# Tuning a minibinder against a bacterial histidine kinase

The target is a bacterial histidine kinase, possibly a single domain of it.

Target sequence: MKVEISIDKKYSNPKVVIYCDEYTSDIQNVYEKILSSTTKKILAIKDDKTYLLDFDEIVRAYSLDKKVFVSTMKDTYEIRERIYELEEKLSLEKFIRISRSEIINLDYIEKLDLSFIGTISVELKNGEYSYVSRRKIKTFKTLLGL

Starting binder: DPDEELMEVLEVIIRGLLDFIDMLEEILERYPGLSRATRQRIIDLIRELERAVERNGRAYIAARQRRERRQQ

Co-folded model of the target and the binder:
Amino acid sequence: MKVEISIDKKYSNPKVVIYCDEYTSDIQNVYEKILSSTTKKILAIKDDKTYLLDFDEIVRAYSLDKKVFVSTMKDTYEIRERIYELEEKLSLEKFIRISRSEIINLDYIEKLDLSFIGTISVELKNGEYSYVSRRKIKTFKTLLGL
Amino acid sequence: DPDEELMEVLEVIIRGLLDFIDMLEEILERYPGLSRATRQRIIDLIRELERAVERNGRAYIAARQRRERRQQ
């Protein structure tokens, strides 16, 4: 793969273009790496098709059966990242890790139950429920100003 | 009331699950010399217990909502 850079003051909004004859796994890995460093999007898989999700669409991310899933208002997708890798990608200001296995988007909280049976229950706007790990309760309350 | 009885049972289950998770987390903290494999098995078990909290918690919330609707 040849890599070139062209610098000129007329390029005020930089752009990356990949010219290839085939979308191979090697090209996909390069594309994903560029995306993770320059955009607020993530690659997600559903029914063997690849989708590009905005971070703003992500309601919840979680581990299940050794895979990582992301839910939106409409669908659930599988992603390649591990939870800790996803945490690094998702700006910390509106995403919070609530357990070893789960990250939620604070913008999608519908209701909180702060006295739920020894923890906090979070109802999300897509109808899903999350439960804050006891180890994360203090951090969670601090972030929400509770 | 059947929903109140269900909530009582689920509370016992959820509390036990949370206590077990706490115990496993304490083991991970107190014994940093555990093998990588043993450590991972404990982490996997914590994850399974968290899933059980989710399932039982959802049932608890549904039962509470049904009871609240009857009180209106």

All structures and binding effects here are predictions from computer-built complexes, not measurements.

## Around the target's Ile117, Ser101 and arginines

The first mutant, L18Y with G57A, leaves the design a far weaker predicted binder. The binder's Leu18, in helix 1, originally rests against the target's Gly118 and Arg134, while Gly57, in helix 2, grazes the target's Phe116 and Tyr131. Both edits add bulk, so crowding is plausible, but the mutant has no reliable modelled placement in which to check.

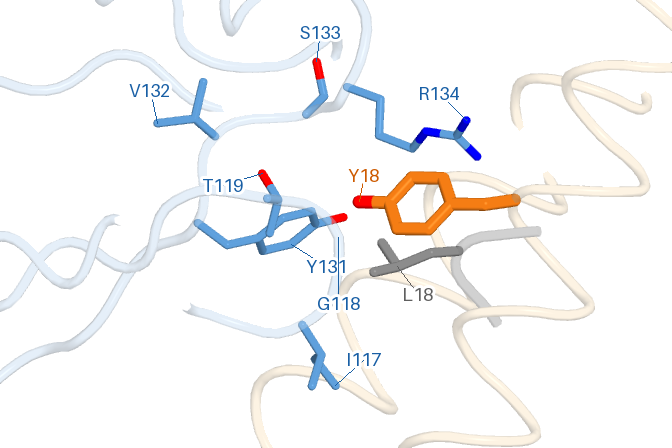
L18Y beside the target's Gly118, Thr119 and Arg134, with the old side chain in gray, the new one in orange and target residues in blue. Here and below, any dashes link polar atoms that lie close in one sampled model; the text goes by what most predictions agree on, which may be fewer bonds.

The E11L and R47T variant shows much poorer predicted binding. It replaces long, charged side chains that lie against the target's Ile117 and Ser101, respectively. The new complex is too uncertain to show which edit is responsible.

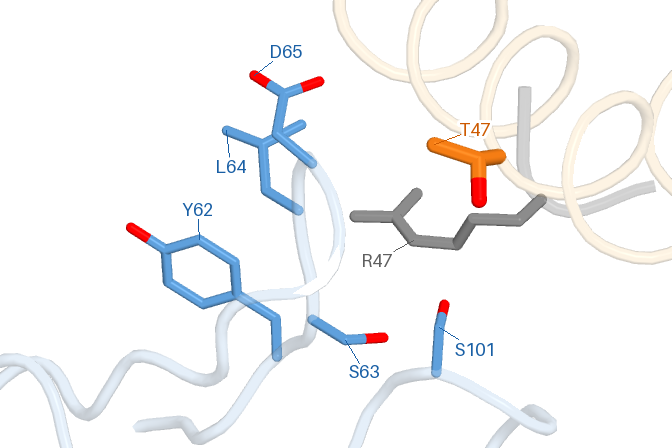
R47T near the target's Leu64, Asp65 and Ser101.

For R47Q with E50T, the computed call is far worse. Both original residues meet the target's Ser101, Glu50 through a hydrogen bond. Threonine may be too short to keep that bond, though the mutant's own contacts are unresolved.

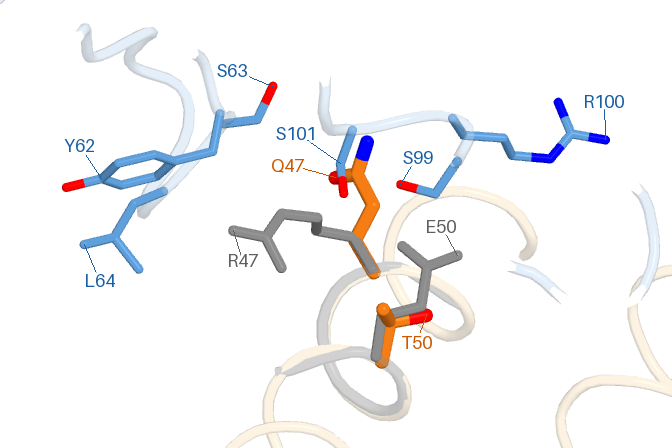
R47Q and E50T, laid onto the earlier design's pose, with the target's Ser99, Arg100 and Ser101.

D19Y plus E25W makes a much weaker binder in the prediction. The binder's Asp19 forms a salt bridge with the target's Arg134, and Glu25 does the same with Arg100 and Arg135. No dependable arrangement emerges for the mutant, but removing acids opposite such a basic surface is a likely cost.

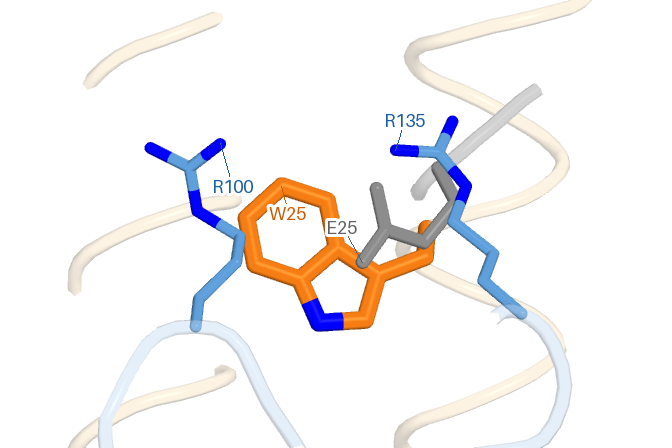
E25W with the target's Arg100 and Arg135.

## The Tyr129–Tyr131 strand and its surroundings

The E54H variant shows better predicted binding and becomes the current lead. The binder's Glu54 pairs with the target's Arg60 and leans on Tyr131. Histidine gives up the salt bridge, keeps the Tyr131 contact, and hydrogen-bonds to the target's Glu102 and the backbone of Tyr129. A compact polar ring seems to suit this strand better than an acid near Glu102.

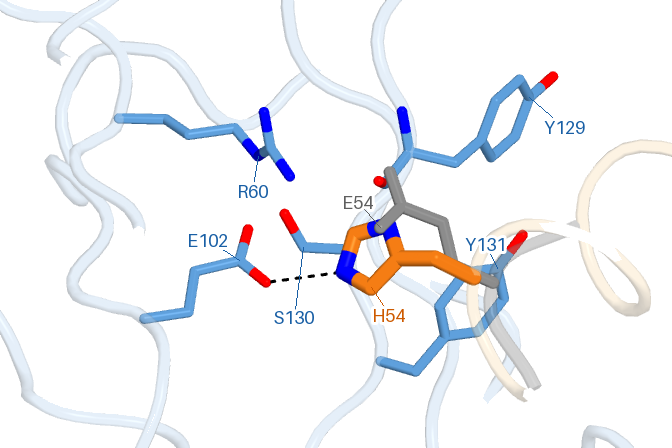
E54H among the target's Arg60, Glu102, Tyr129 and Tyr131.

For G57Y, the predicted call is worse than the current lead. The binder's Gly57 makes a backbone hydrogen bond with the target's Tyr131. Tyrosine reaches the target's Phe116, Tyr129 and Ser130 and bonds to Ser121, but the backbone bonds from binder positions 57 and 58 to Tyr131 disappear. The ring probably props the helix away from the strand.

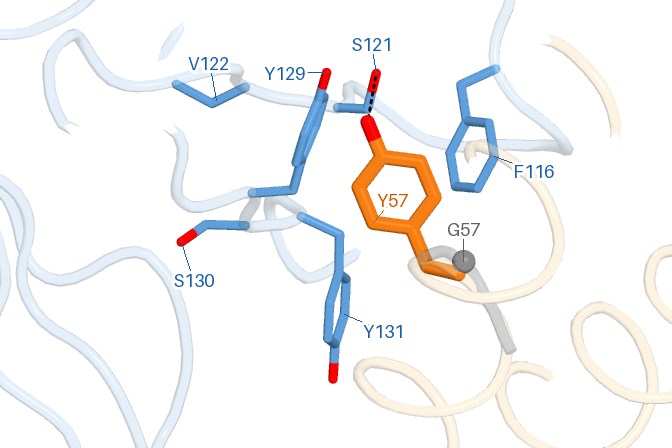
G57Y with the target's Phe116, Ser121, Tyr129 and Tyr131.

D22Q with I61E leaves a binder expected to be far weaker. In the current lead, Asp22 pairs with the target's Arg134, and Ile61 nestles among the target's Phe116, Tyr129 and Tyr131. Neutralizing the first or putting a charge among those rings could each hurt, and the mutant cannot be placed reliably.

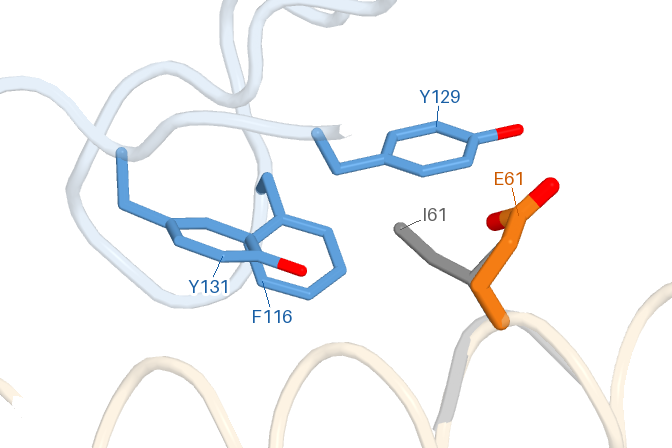
I61E, laid onto the earlier design's pose, with the target's Phe116, Tyr129 and Tyr131.

The I14L variant shows essentially unchanged predicted binding. Leucine keeps isoleucine's contact with the target's Ile117 and also touches Phe116, to no evident benefit. Either hydrophobic shape appears acceptable, and Ile14 stays.

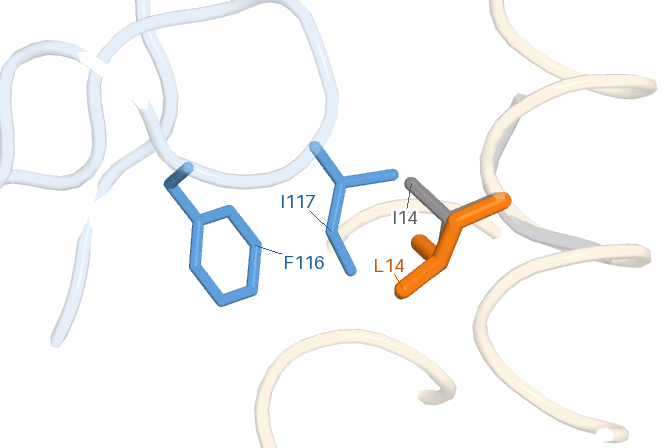
I14L beside the target's Phe116 and Ile117.

For E11Y with V53I, the computed verdict is much worse. The binder's Glu11 lies against the target's Ile117, and Val53 against Tyr131. Both replacements are larger, but without a trustworthy model of the mutant complex, the drop goes unexplained.

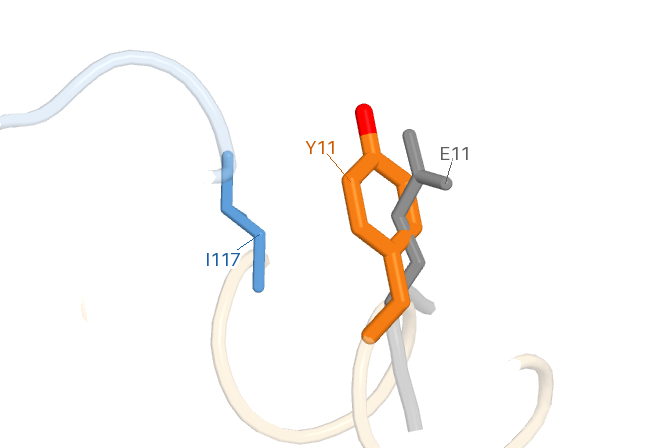
E11Y next to the target's Ile117.

I61W alone leaves a far weaker predicted binder. Tryptophan still touches the target's Tyr129 and hydrogen-bonds to Tyr131, but it loses isoleucine's packing against Phe116 and Tyr131. The backbone bond between the binder's Arg58 and the target's Tyr131 goes too. This aromatic patch apparently selects for size and shape as well as hydrophobicity.

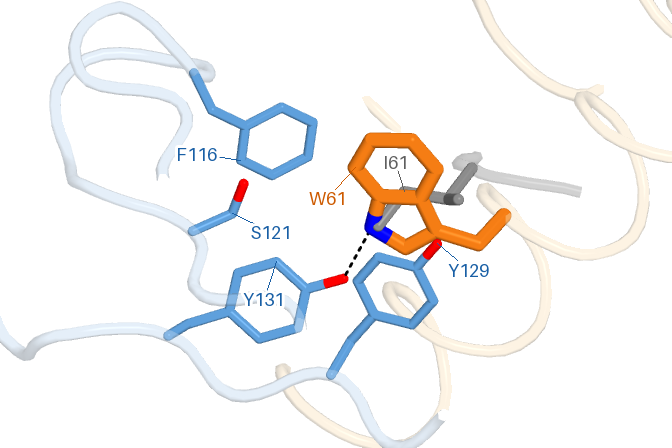
I61W with the target's Phe116, Tyr129 and Tyr131.

The R58D variant shows improved computed binding and joins E54H in the current lead. Aspartate retains arginine's backbone hydrogen bond with the target's Tyr131 and also bonds to it through its side chain. That short-range polar contact plausibly outweighs the packing lost at the binder's Asp22 and Val53.

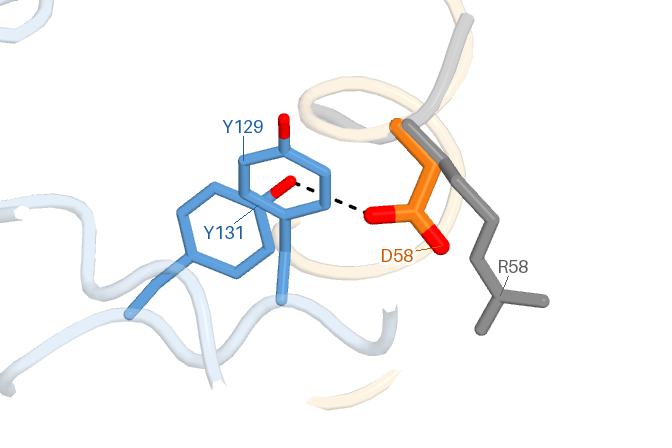
R58D beside the target's Tyr129 and Tyr131.

## The Arg134–Arg135 patch and the Asp65 loop

For D22E with E26R, the prediction is no real difference, and neither edit is kept. The binder's Asp22 has a salt bridge to the target's Arg134, whereas the longer glutamate only brushes Arg134 and Arg135. Binder position 26 makes no lasting contact either way. This particular salt bridge may therefore be dispensable.

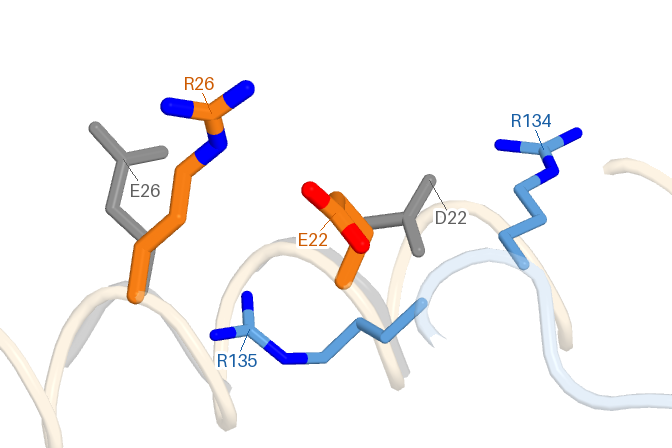
D22E and E26R with the target's Arg134 and Arg135.

E29D with R51E leaves a stronger predicted binder, and both enter the current lead. The shorter acid at binder position 29 preserves the salt bridge to the target's Arg135. Glu51, like the arginine before it, rests on the target's Leu64, and it adds a hydrogen bond to the backbone of Asp65. That bond may compensate for bringing like charges together, although neither edit is tested alone.

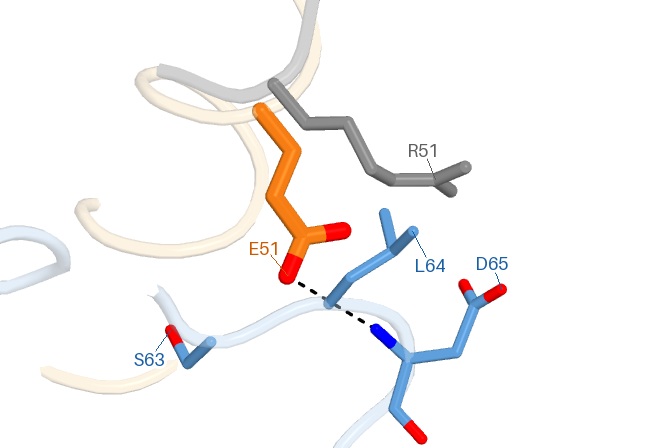
R51E with the target's Ser63, Leu64 and Asp65.

## The helix 2 face opposite Tyr131

The D58L variant shows poorer modelled binding. Leucine keeps the backbone bond with the target's Tyr131 and picks up Tyr129, but cannot make aspartate's side-chain hydrogen bond. The binder's Gln65 also loses its bond to the target's Tyr129. With aspartate ahead of both arginine and leucine, a hydrogen-bond acceptor looks like the useful feature.

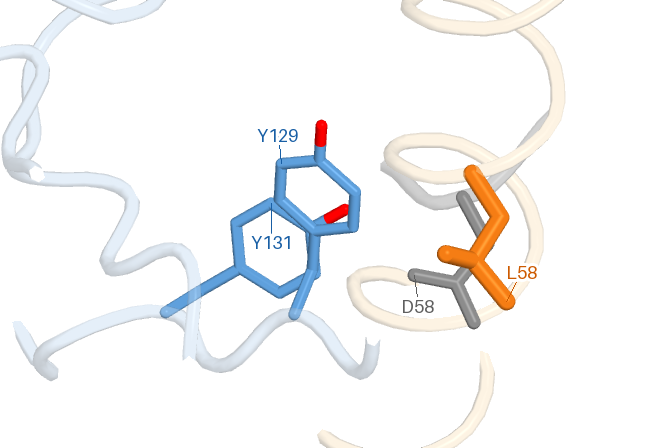
D58L beside the target's Tyr129 and Tyr131.

For E51S with G57W, the predicted call is far worse. Serine hardly reaches the target's Leu64 and drops the bond to Asp65. Tryptophan spreads over the target's Phe116, Thr119, Ser121 and Tyr131, while binder positions 57 and 58 lose their backbone bonds with Tyr131. This echoes G57Y, though either edit could contribute.

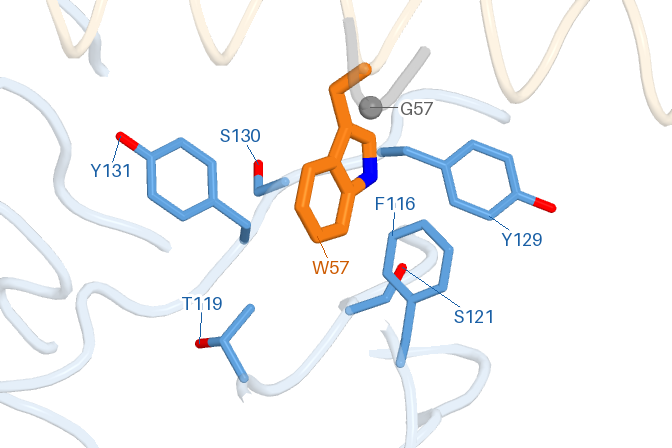
G57W among the target's Phe116, Thr119, Ser121 and Tyr131.

E51Q with G57R leaves a much weaker binder by prediction. Glutamine holds on to the target's Leu64 but not the Asp65 backbone. Arginine lies across the target's Phe116 and Tyr131, and binder positions 57 and 58 stop hydrogen-bonding to Tyr131 altogether. Again, a side chain at 57 seems to obstruct close approach.

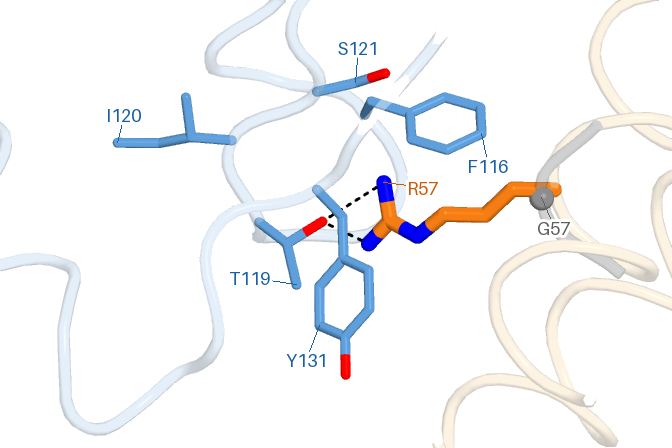
G57R with the target's Phe116, Thr119 and Tyr131.

## The Ile117 and Arg100 loops

The L18Q and R47I variant shows better predicted binding, and both edits are kept. Where the binder's Leu18 simply touches the target's Thr119 and Arg134, glutamine stays against Arg134 and hydrogen-bonds to it and to the backbone of Ile117. The binder's Arg47 only skims the target's Arg100 and Ser101, whereas isoleucine settles against Arg100, and nearby Glu50 gains a bond to the target's Ser99. Satisfying polar groups and removing a positive charge near Arg100 could both help, but their shares cannot be separated.

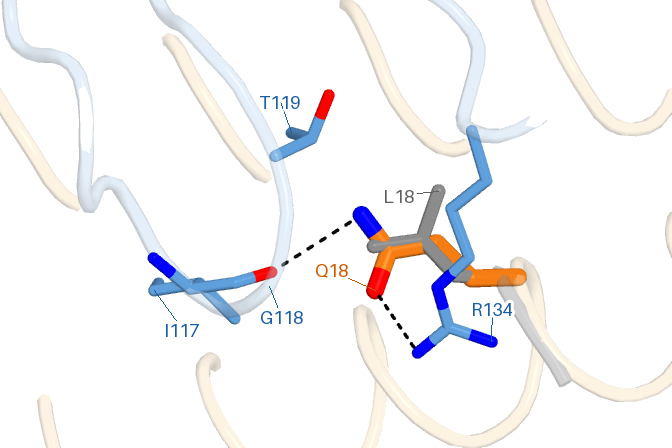
L18Q with the target's Ile117, Gly118, Thr119 and Arg134.

## What this target wants from a binder

The best design of the series carries L18Q, E29D, R47I, R51E, E54H and R58D, and is predicted to bind far better than the start.

Final binder: DPDEELMEVLEVIIRGLQDFIDMLEEILDRYPGLSRATRQRIIDLIIELEEAVHRNGDAYIAARQRRERRQQ

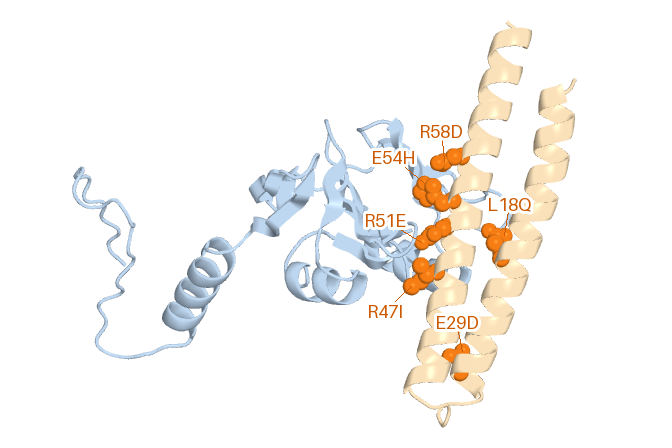
The whole final complex, with the target in pale blue, the binder in pale orange and side chains that differ from the start as orange spheres.

The predictions favor a helix 2 that sits close against the target's Tyr129–Tyr131 strand and Phe116. Single edits give the clearest guidance: a hydrogen-bonding histidine at binder position 54, glycine at 57, a short acceptor such as aspartate at 58, and a medium-sized hydrophobe such as isoleucine at 61.

Paired edits offer more tentative support for glutamine at 18, isoleucine at 47, and glutamates at 50 and 51 that bond to the target's loops. On helix 1, the favored design keeps acids at 19, 22, 25 and 29 facing the target's Arg100, Arg134 and Arg135. It meets the target's Ile117 with Glu11 and an aliphatic residue at 14.

The main thing to avoid is bulk at binder positions 57 and 61, where larger side chains make new contacts but cost backbone hydrogen bonds with Tyr131 and lower predicted binding. Be wary, too, of replacing the acids that face the target's arginines with uncharged residues.